The target is a CARDB domain-containing protein from Pseudomonadota.

Target sequence: MASGTLGQADLAATTNTAVYTVPAGKVASFNVNVLNRTTSNVTVRMAISATSSPTNSEFLEYEATVPANGVMERTGLVASAGKNLVIYASSTGVSVNVFGFEE

Starting nanobody, numbered sequentially along the chain: QVQLVESGGGLVQAEGSLRLSCLVSGDSYRYFYLGWYRQAPGKQREFVARILAGDHIKYADSVRGRFTISKDNSKKTLYLQMGSLQPEDTAVYYCRLIGYGDYWGQGTQVTVSS

Predicted starting complex, target first:
Amino acid sequence: MASGTLGQADLAATTNTAVYTVPAGKVASFNVNVLNRTTSNVTVRMAISATSSPTNSEFLEYEATVPANGVMERTGLVASAGKNLVIYASSTGVSVNVFGFEE
Amino acid sequence: QVQLVESGGGLVQAEGSLRLSCLVSGDSYRYFYLGWYRQAPGKQREFVARILAGDHIKYADSVRGRFTISKDNSKKTLYLQMGSLQPEDTAVYYCRLIGYGDYWGQGTQVTVSS
Repeated sequence: MASGTLGQADLAATTNTAVYTVPAGKVASFNVNVLNRTTSNVTVRMAISATSSPTNSEFLEYEATVPANGVMERTGLVASAGKNLVIYASSTGVSVNVFGFEE
Repeated sequence: QVQLVESGGGLVQAEGSLRLSCLVSGDSYRYFYLGWYRQAPGKQREFVARILAGDHIKYADSVRGRFTISKDNSKKTLYLQMGSLQPEDTAVYYCRLIGYGDYWGQGTQVTVSS
């Protein structure tokens, strides 16, 4: 039973990144922390999706502003086997950490 | 550190009801998973029910429709409402919290007489 860090990334700009994929046969309960390490605002998209290319219904955040040196956190997320946590940032300098539990 | 204390167990007649409570205390009330397990004499500990953050609930087939898991975050308490109890439900019931660590309570005895 895996508990703790489930995924981490330093995002590329304007690129969908699957930071965490729920393993086959499991369900995951997790929080996502997005840190803007830069001195400018960035915008972020966040989705739970079957692929790395989310459809509109799969977004949790779309072009949400993360202020300079600021943090965005989503908690209480649950995803089934094969789903991806997909994050997109408008610029580099964004850290994503996924902490949680799989069963 | 986190401590879990179960209560509400006891002796009940078949078809009766009990409500178990599990009080969470300690450093923080953060979890991804809150659950109930049980262990009958001579048997392995078995899953009963769990609730994930975000209110995803799962039951063992043997209790589905008779038991209800719930929580009250303001009281840091996990509940198990047990209805239509049968002698086969006799066991020590344990609560479990998975968050930063993986914690178990000491258990509370439930005895269902026929």

All structures and outcomes here are computed rather than measured, with each mutation's effect inferred from a prediction of the complex.

## Design 1

Is the variant with F32→E, L52→Y and Y100→F a weaker or stronger partner for the target? Weaker, the prediction says. In the starting design, our baseline, the binder's F32 in CDR1 lies against target S29, F30, N31, F99, G100 and F101, and its backbone hydrogen-bonds to S29. Glutamate would put a charge into this partly aromatic patch, a plausible cost. The variant has no reliable placement on the target, however, so we cannot inspect its contacts.

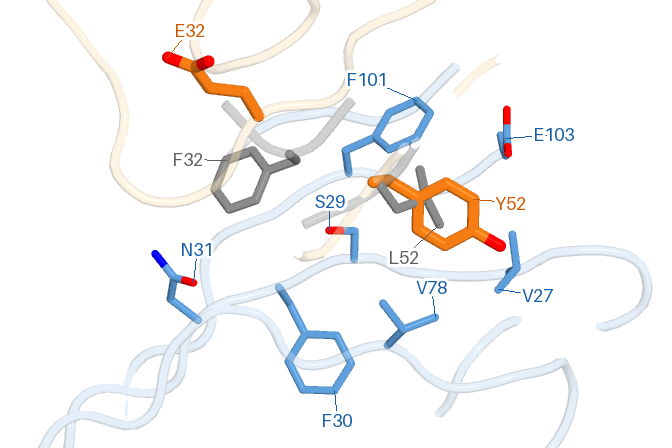
F32→E and L52→Y overlaid on the baseline pose near target S29, V78 and F101, with old side chains gray, new ones orange and target residues blue. Only one of the repeated predictions is pictured each time, with dashes for its possible hydrogen bonds; the discussion ignores those that don't recur across predictions.

## Design 2

G54→S, H56→Y and R96→P: keep or toss, binding-wise? Toss; predicted binding worsens. In the binder's CDR2, G54 grazes target G76 and H56 rests on target V78, while R96 in CDR3 just reaches target M1. Losing glycine and adding proline both restrict the backbone, which may disturb the loops, but no dependable complex emerges to show it.

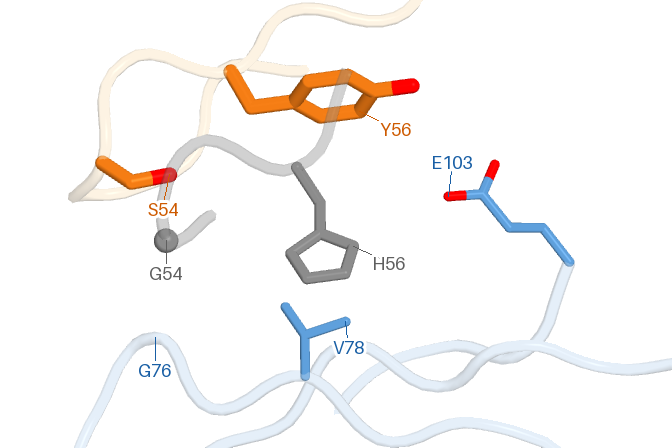
G54→S and H56→Y near target G76 and V78.

## Design 3

If we swap in F32→W, Y33→I and L52→Q, does the binder hold onto the target any differently? Yes, it is predicted to lose hold, and its position becomes uncertain. The baseline's Y33 leans on target F101, and its L52 on target S29 and V78. Removing a ring, making a leucine polar or enlarging residue 32 could each spoil the fit.

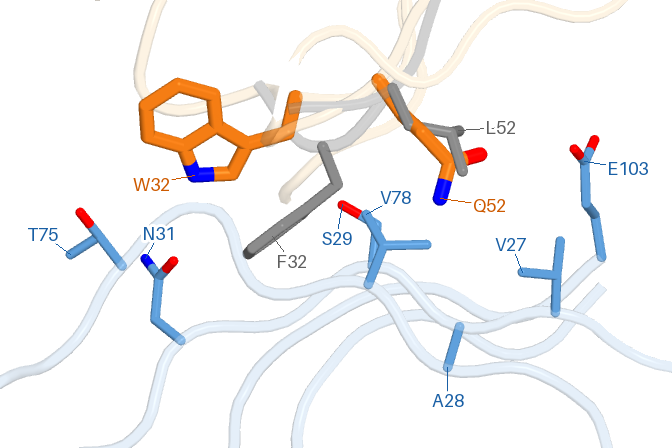
F32→W and L52→Q overlaid on the baseline pose near target S29, N31 and V78.

## Design 4

Would you expect R96→E to loosen this binder's hold on the target? Yes, the modelled hold loosens, with no clear docking. The binder's R96 only brushes target M1, so direct contact explains little. Reversing its charge may instead unsettle CDR3 or bring an acid too near the target.

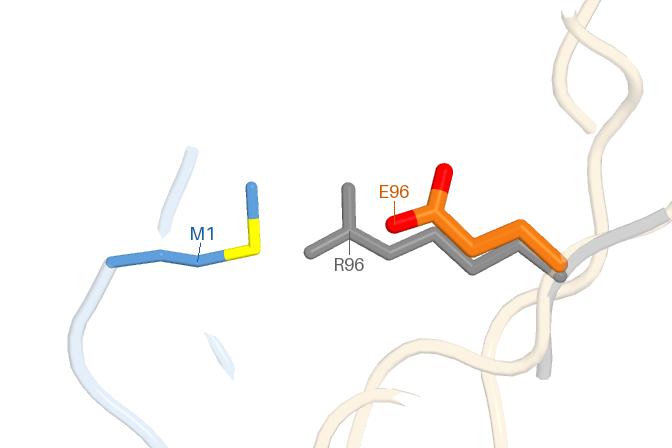
R96→E overlaid on the baseline pose beside target M1.

## Design 5

Do F32→Y, L52→S and G99→T make a weaker or stronger partner? Weaker, by prediction. The binder's G99 in CDR3 makes a backbone hydrogen bond to target S3, which a branched threonine might strain. Serine at 52 also offers less surface to target V78. Without a trustworthy pose, we cannot separate these possibilities.

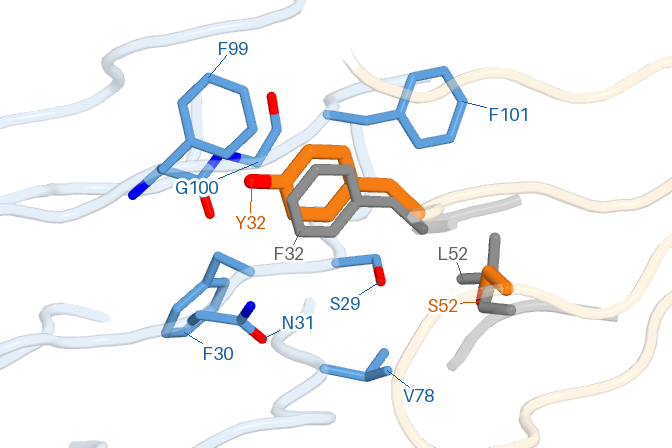
F32→Y and L52→S overlaid on the baseline pose near target S29, V78 and F101.

## Design 6

Y29→F, G99→S and D102→S: keep or toss? Toss; computed binding falls, and the binder finds no settled position. Its Y29 and D102 have no consistent target contact in the baseline, and serine can in principle preserve the backbone bond from binder residue 99 to target S3. The contacts leave this result unexplained.

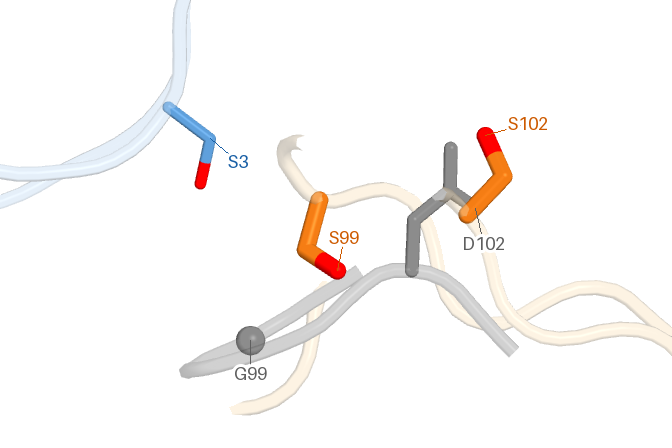
G99→S and D102→S overlaid on the baseline pose near target S3.

## Design 7

With F32→S, A53→G and R96→K, does the binder hold on any differently? Yes, its predicted grip weakens, and no convincing pose appears. The binder's A53 and R96 touch the target only lightly, whereas its F32 covers a broad patch. Shrinking that ring to serine is the likeliest cost, though it is not tested alone.

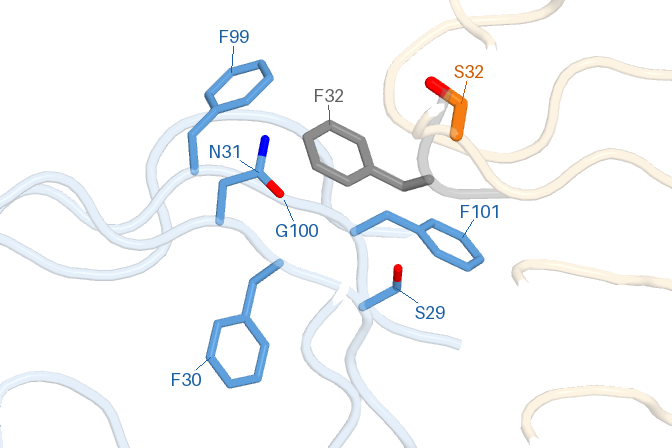
F32→S overlaid on the baseline pose near target S29, F30, N31 and F101.

## Design 8

Would you expect Y33→W, I98→V and G99→S to loosen the hold? No, they are predicted to tighten it. The binder's W33 keeps the contact with target F101 and adds a hydrogen bond to target E103, an acid well suited to an indole NH. The smaller V98 still reaches F101. Binder S99 keeps the backbone bond to target S3, and binder Y100 gains one too.

The added bonds may explain the gain, but no single mutation can claim it. G99→S was also in design 6, so its partners evidently matter. All three mutations enter the baseline.

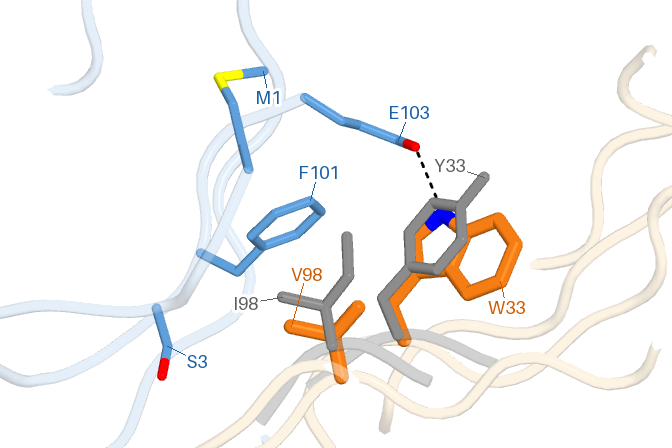
I98→V and Y33→W near target M1, S3, F101 and E103.

## Design 9

Is the variant with F32→L, W33→Y and Y100→L a weaker or stronger partner? Much weaker, the prediction suggests, with no credible placement. The baseline's W33 bonds to target E103, and its F32 and Y100 both lie against target F99. All three side chains shrink, perhaps leaving too little surface to hold this pose.

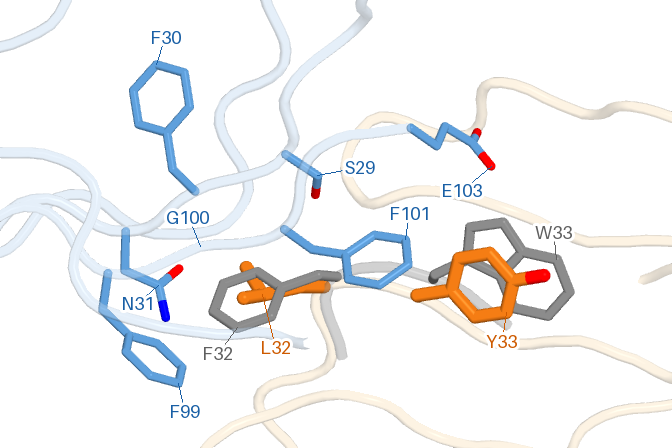
F32→L and W33→Y near target N31, F101 and E103.

## Design 10

F32→S, R50→W and D102→E: keep or toss, binding-wise? Toss; predicted binding worsens sharply. The binder's R50 in CDR2 forms a salt bridge with target E103, which tryptophan cannot reproduce, and serine again removes the ring at 32. Either loss could explain why the complex becomes ill-defined. The baseline's D102 only skims target M1.

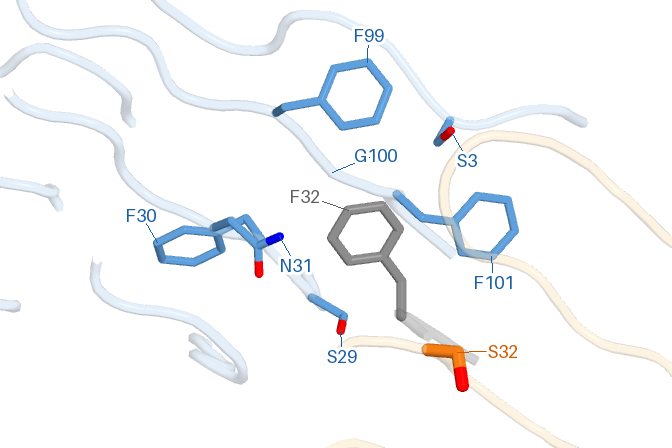
F32→S overlaid on the baseline pose near target S3, N31 and F101.

## Design 11

If we swap in Y100→W alone, does the binder hold on any differently? Yes, it loses much of its modelled hold. The binder's Y100 sits against target F99, with its backbone bonded to target S3. The variant cannot be placed reliably, which suggests that the larger indole does not fit while the rest of the binder stays as it is.

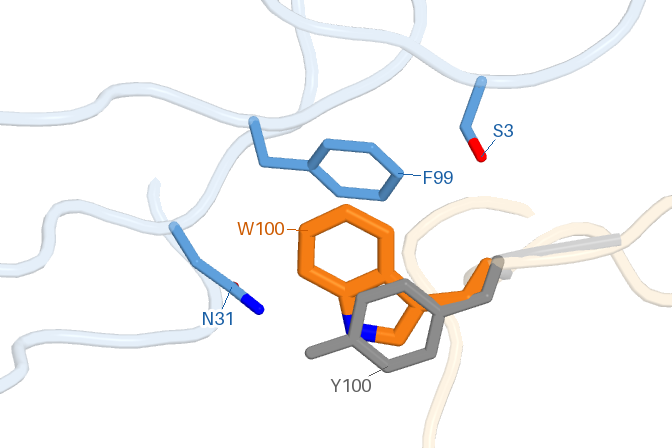
Y100→W overlaid on the baseline pose near target S3, N31 and F99.

## Design 12

Would you expect F32→N, Y100→F and D102→F to loosen the hold? Yes, the predicted hold loosens greatly, and the docking is uncertain. Phenylalanine at binder position 100 retains a ring for target F99. The other mutations are more drastic: a small polar amide replaces the ring at 32, and a hydrophobic ring replaces the acid at 102. Either might be responsible.

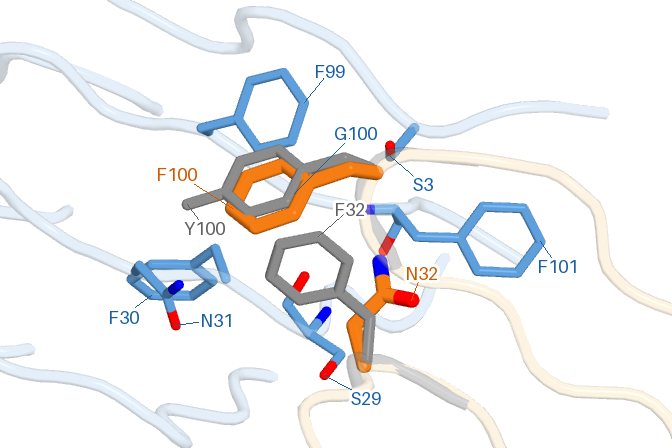
F32→N and Y100→F overlaid on the baseline pose near target S3, N31 and F99.

## Design 13

Do F32→L, R50→Y and V98→I give a weaker or stronger partner? Far weaker, as computed, with no stable placement. Isoleucine at binder position 98 already reached target F101 in the starting design. Suspicion therefore falls more on losing the salt bridge to target E103, or on shrinking the binder's residue 32 in this setting.

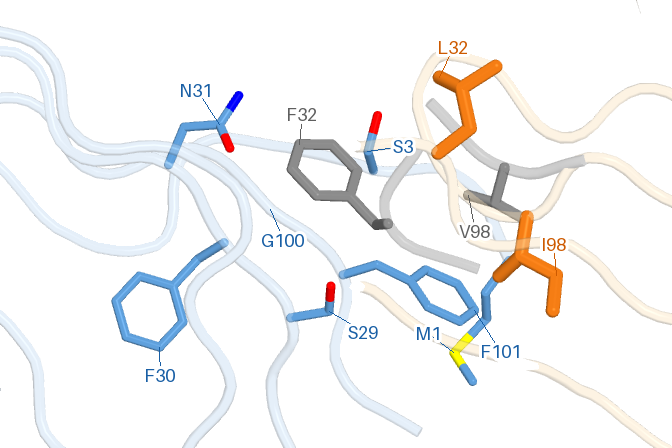
F32→L and V98→I overlaid on the baseline pose near target S3, N31 and F101.

## Design 14

F32→L, W33→Y and Y100→W: keep or toss? Keep; predicted binding improves. The binder shifts on the target. Its W100 now spreads across target N31, V32, N33, E73 and T75, a largely polar strand surface that can suit a flat, mildly polar indole. Binder L32 touches target F30, N31 and F101, while binder Y33 meets M1 and F101 without tryptophan's bond to E103.

The binder's CDR2 leaves target V78 and G76, and its L52 moves onto F101. In CDR3, V98 now meets target S3, and the backbone of S99 bonds to target N31.

Design 9 differs only in having leucine at 100, so tryptophan matters here. Yet Y100→W alone lowered predicted binding in design 11. The indole apparently needs one or both of the smaller CDR1 residues, perhaps to permit the shift. This combination becomes the baseline.

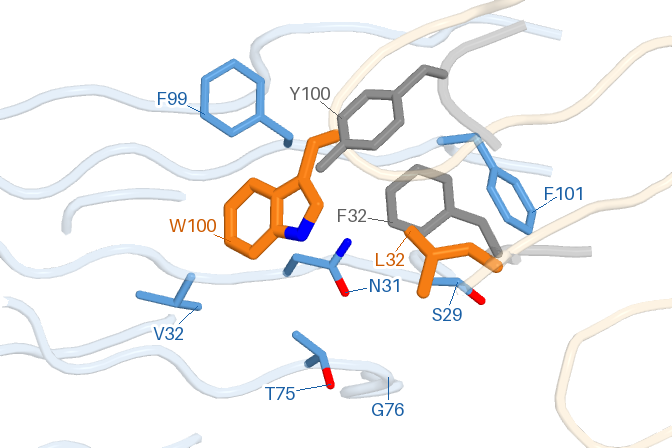
F32→L and Y100→W near target N31, V32, T75 and F101.

## Design 15

If we swap in S99→H, does the binder hold on any differently? Yes, it is predicted to hold on better. Histidine keeps the backbone bond to target N31, adds a side-chain hydrogen bond to it, and rests against target T75. Its longer reach and polar ring seem well matched to these residues. The binder's L32 also gains contact with target S29 and G76. H99 joins the baseline.

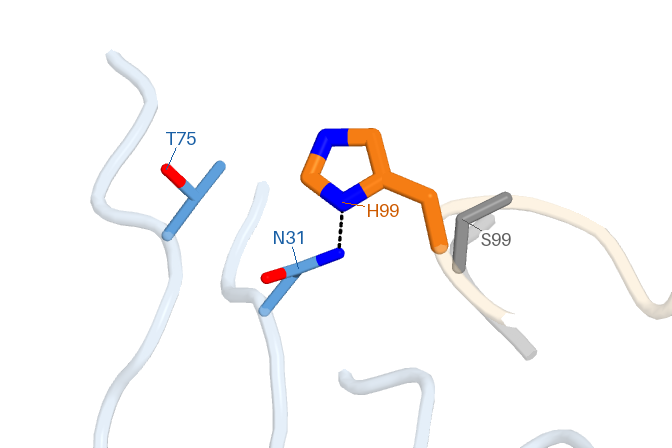
S99→H beside target N31 and T75.

## Design 16

Would you expect L32→F to loosen the hold? Yes, the modelled hold loosens a great deal. The ring keeps leucine's contacts with target S29, F30, N31 and G76 and adds G100 and F101. Elsewhere, though, binder Y33 loses target M1, binder L52 loses target F101, and binder V98 loses target S3. Phenylalanine served the original pose, but in this one its bulk seems to push its neighbours off the target.

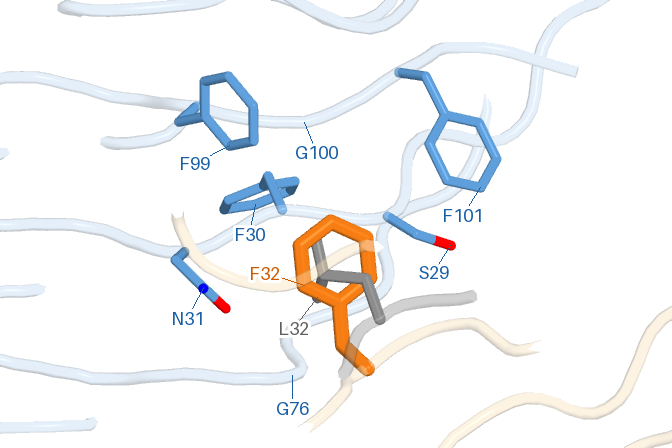
L32→F near target S29, N31, G76 and F101.

## Design 17

Is the Y33→I variant a weaker or stronger partner? Much weaker, according to the prediction. The binder's Y33 spans target M1 and F101, whereas isoleucine reaches only F101, and binder V98 also slips off target S3. Hydrophobicity alone appears insufficient here; the length and flat face of tyrosine probably matter.

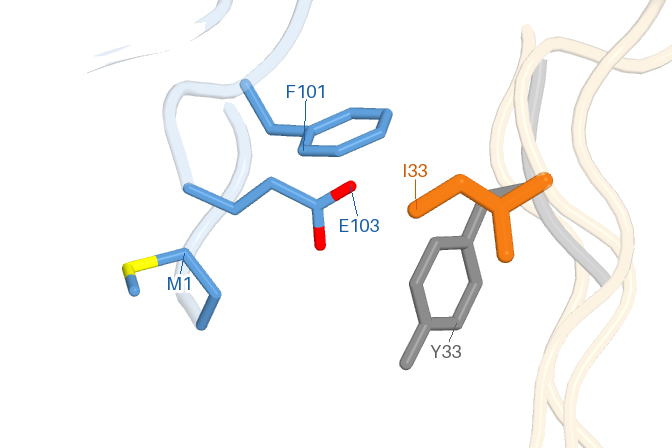
Y33→I near target M1, F101 and E103.

## Design 18

L32→Y, R50→K and V98→K: keep or toss, binding-wise? Toss; computed binding drops steeply, and no firm pose remains. Tyrosine restores a ring at binder position 32, where phenylalanine has just proved costly. Lysine at 50 keeps the charge but may not match arginine's geometry at target E103, and lysine at 98 brings a charge to a small contact with target S3. Any of these could contribute.

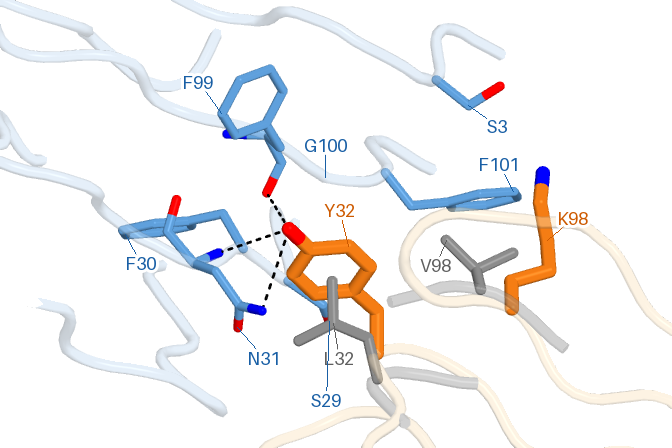
L32→Y and V98→K near target S3, N31 and F101.

## Design 19

With D102→A, does the binder hold on any differently? Yes, it is predicted to lose much of its hold. The binder's D102 hydrogen-bonds to target S3, whereas alanine only grazes S3 and F99. Binder R96 trades its bond to the backbone of target M1 for one to S3, binder V98 loses S3, and binder H99 loses its side-chain bond to target N31. An acid that began with no steady contact now seems to organize CDR3.

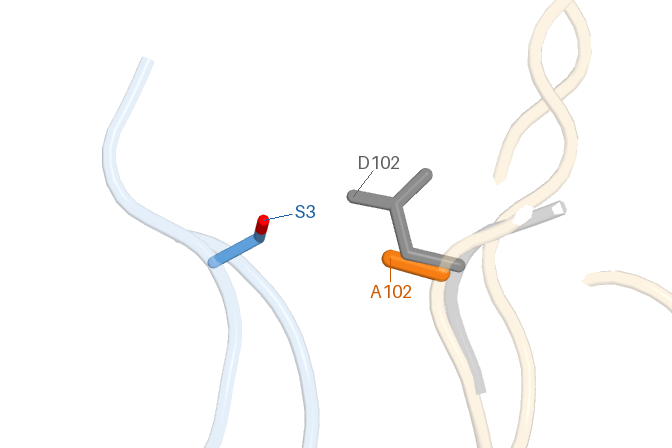
D102→A beside target S3.

## What this target wants

The best design overall is design 15, with a confidently modelled interface and far better predicted binding than the start. It carries F32→L, I98→V, G99→H and Y100→W.

Its sequence: QVQLVESGGGLVQAEGSLRLSCLVSGDSYRYLYLGWYRQAPGKQREFVARILAGDHIKYADSVRGRFTISKDNSKKTLYLQMGSLQPEDTAVYYCRLVHWGDYWGQGTQVTVSS

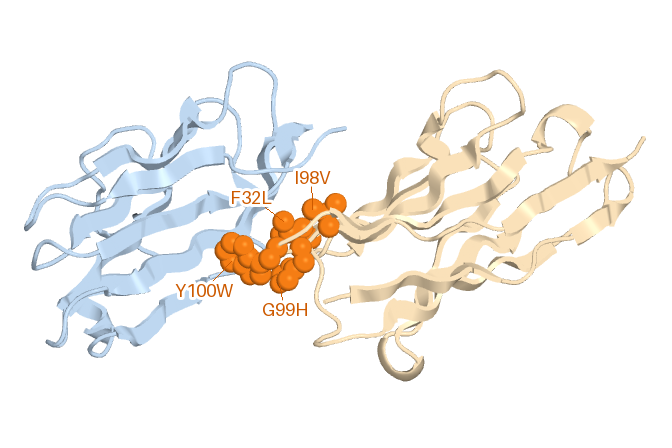
The final complex, with the target pale blue, the binder pale orange and side chains that differ from the start shown as orange spheres.

The predictions favor a CDR3 that covers the target's strands around N31 while holding its N-terminus. That means tryptophan at binder position 100, lying across target N31, V32, N33, E73, T75 and F99, and a polar ring at 99 that can hydrogen-bond to target N31. At binder position 102, they favor aspartate bonded to target S3. The binder's V98 also meets S3, and its R96 bonds to the backbone of target M1.

In CDR1, the predictions favor a compact leucine at 32 and a tyrosine at 33 that spans target M1 and F101. In CDR2, L52 meets target F101 and R50 pairs with target E103. Every replacement at those two binder positions came with weaker predicted binding, although neither was changed alone.

In this pose, the predictions argue against an aromatic ring at binder position 32, isoleucine at 33 and removal of the acid at 102. They also caution against judging a residue apart from its neighbours: tryptophan at 100 helps only alongside the smaller CDR1 pair, and phenylalanine at 32 touches more of the target than leucine yet gives much weaker predicted binding.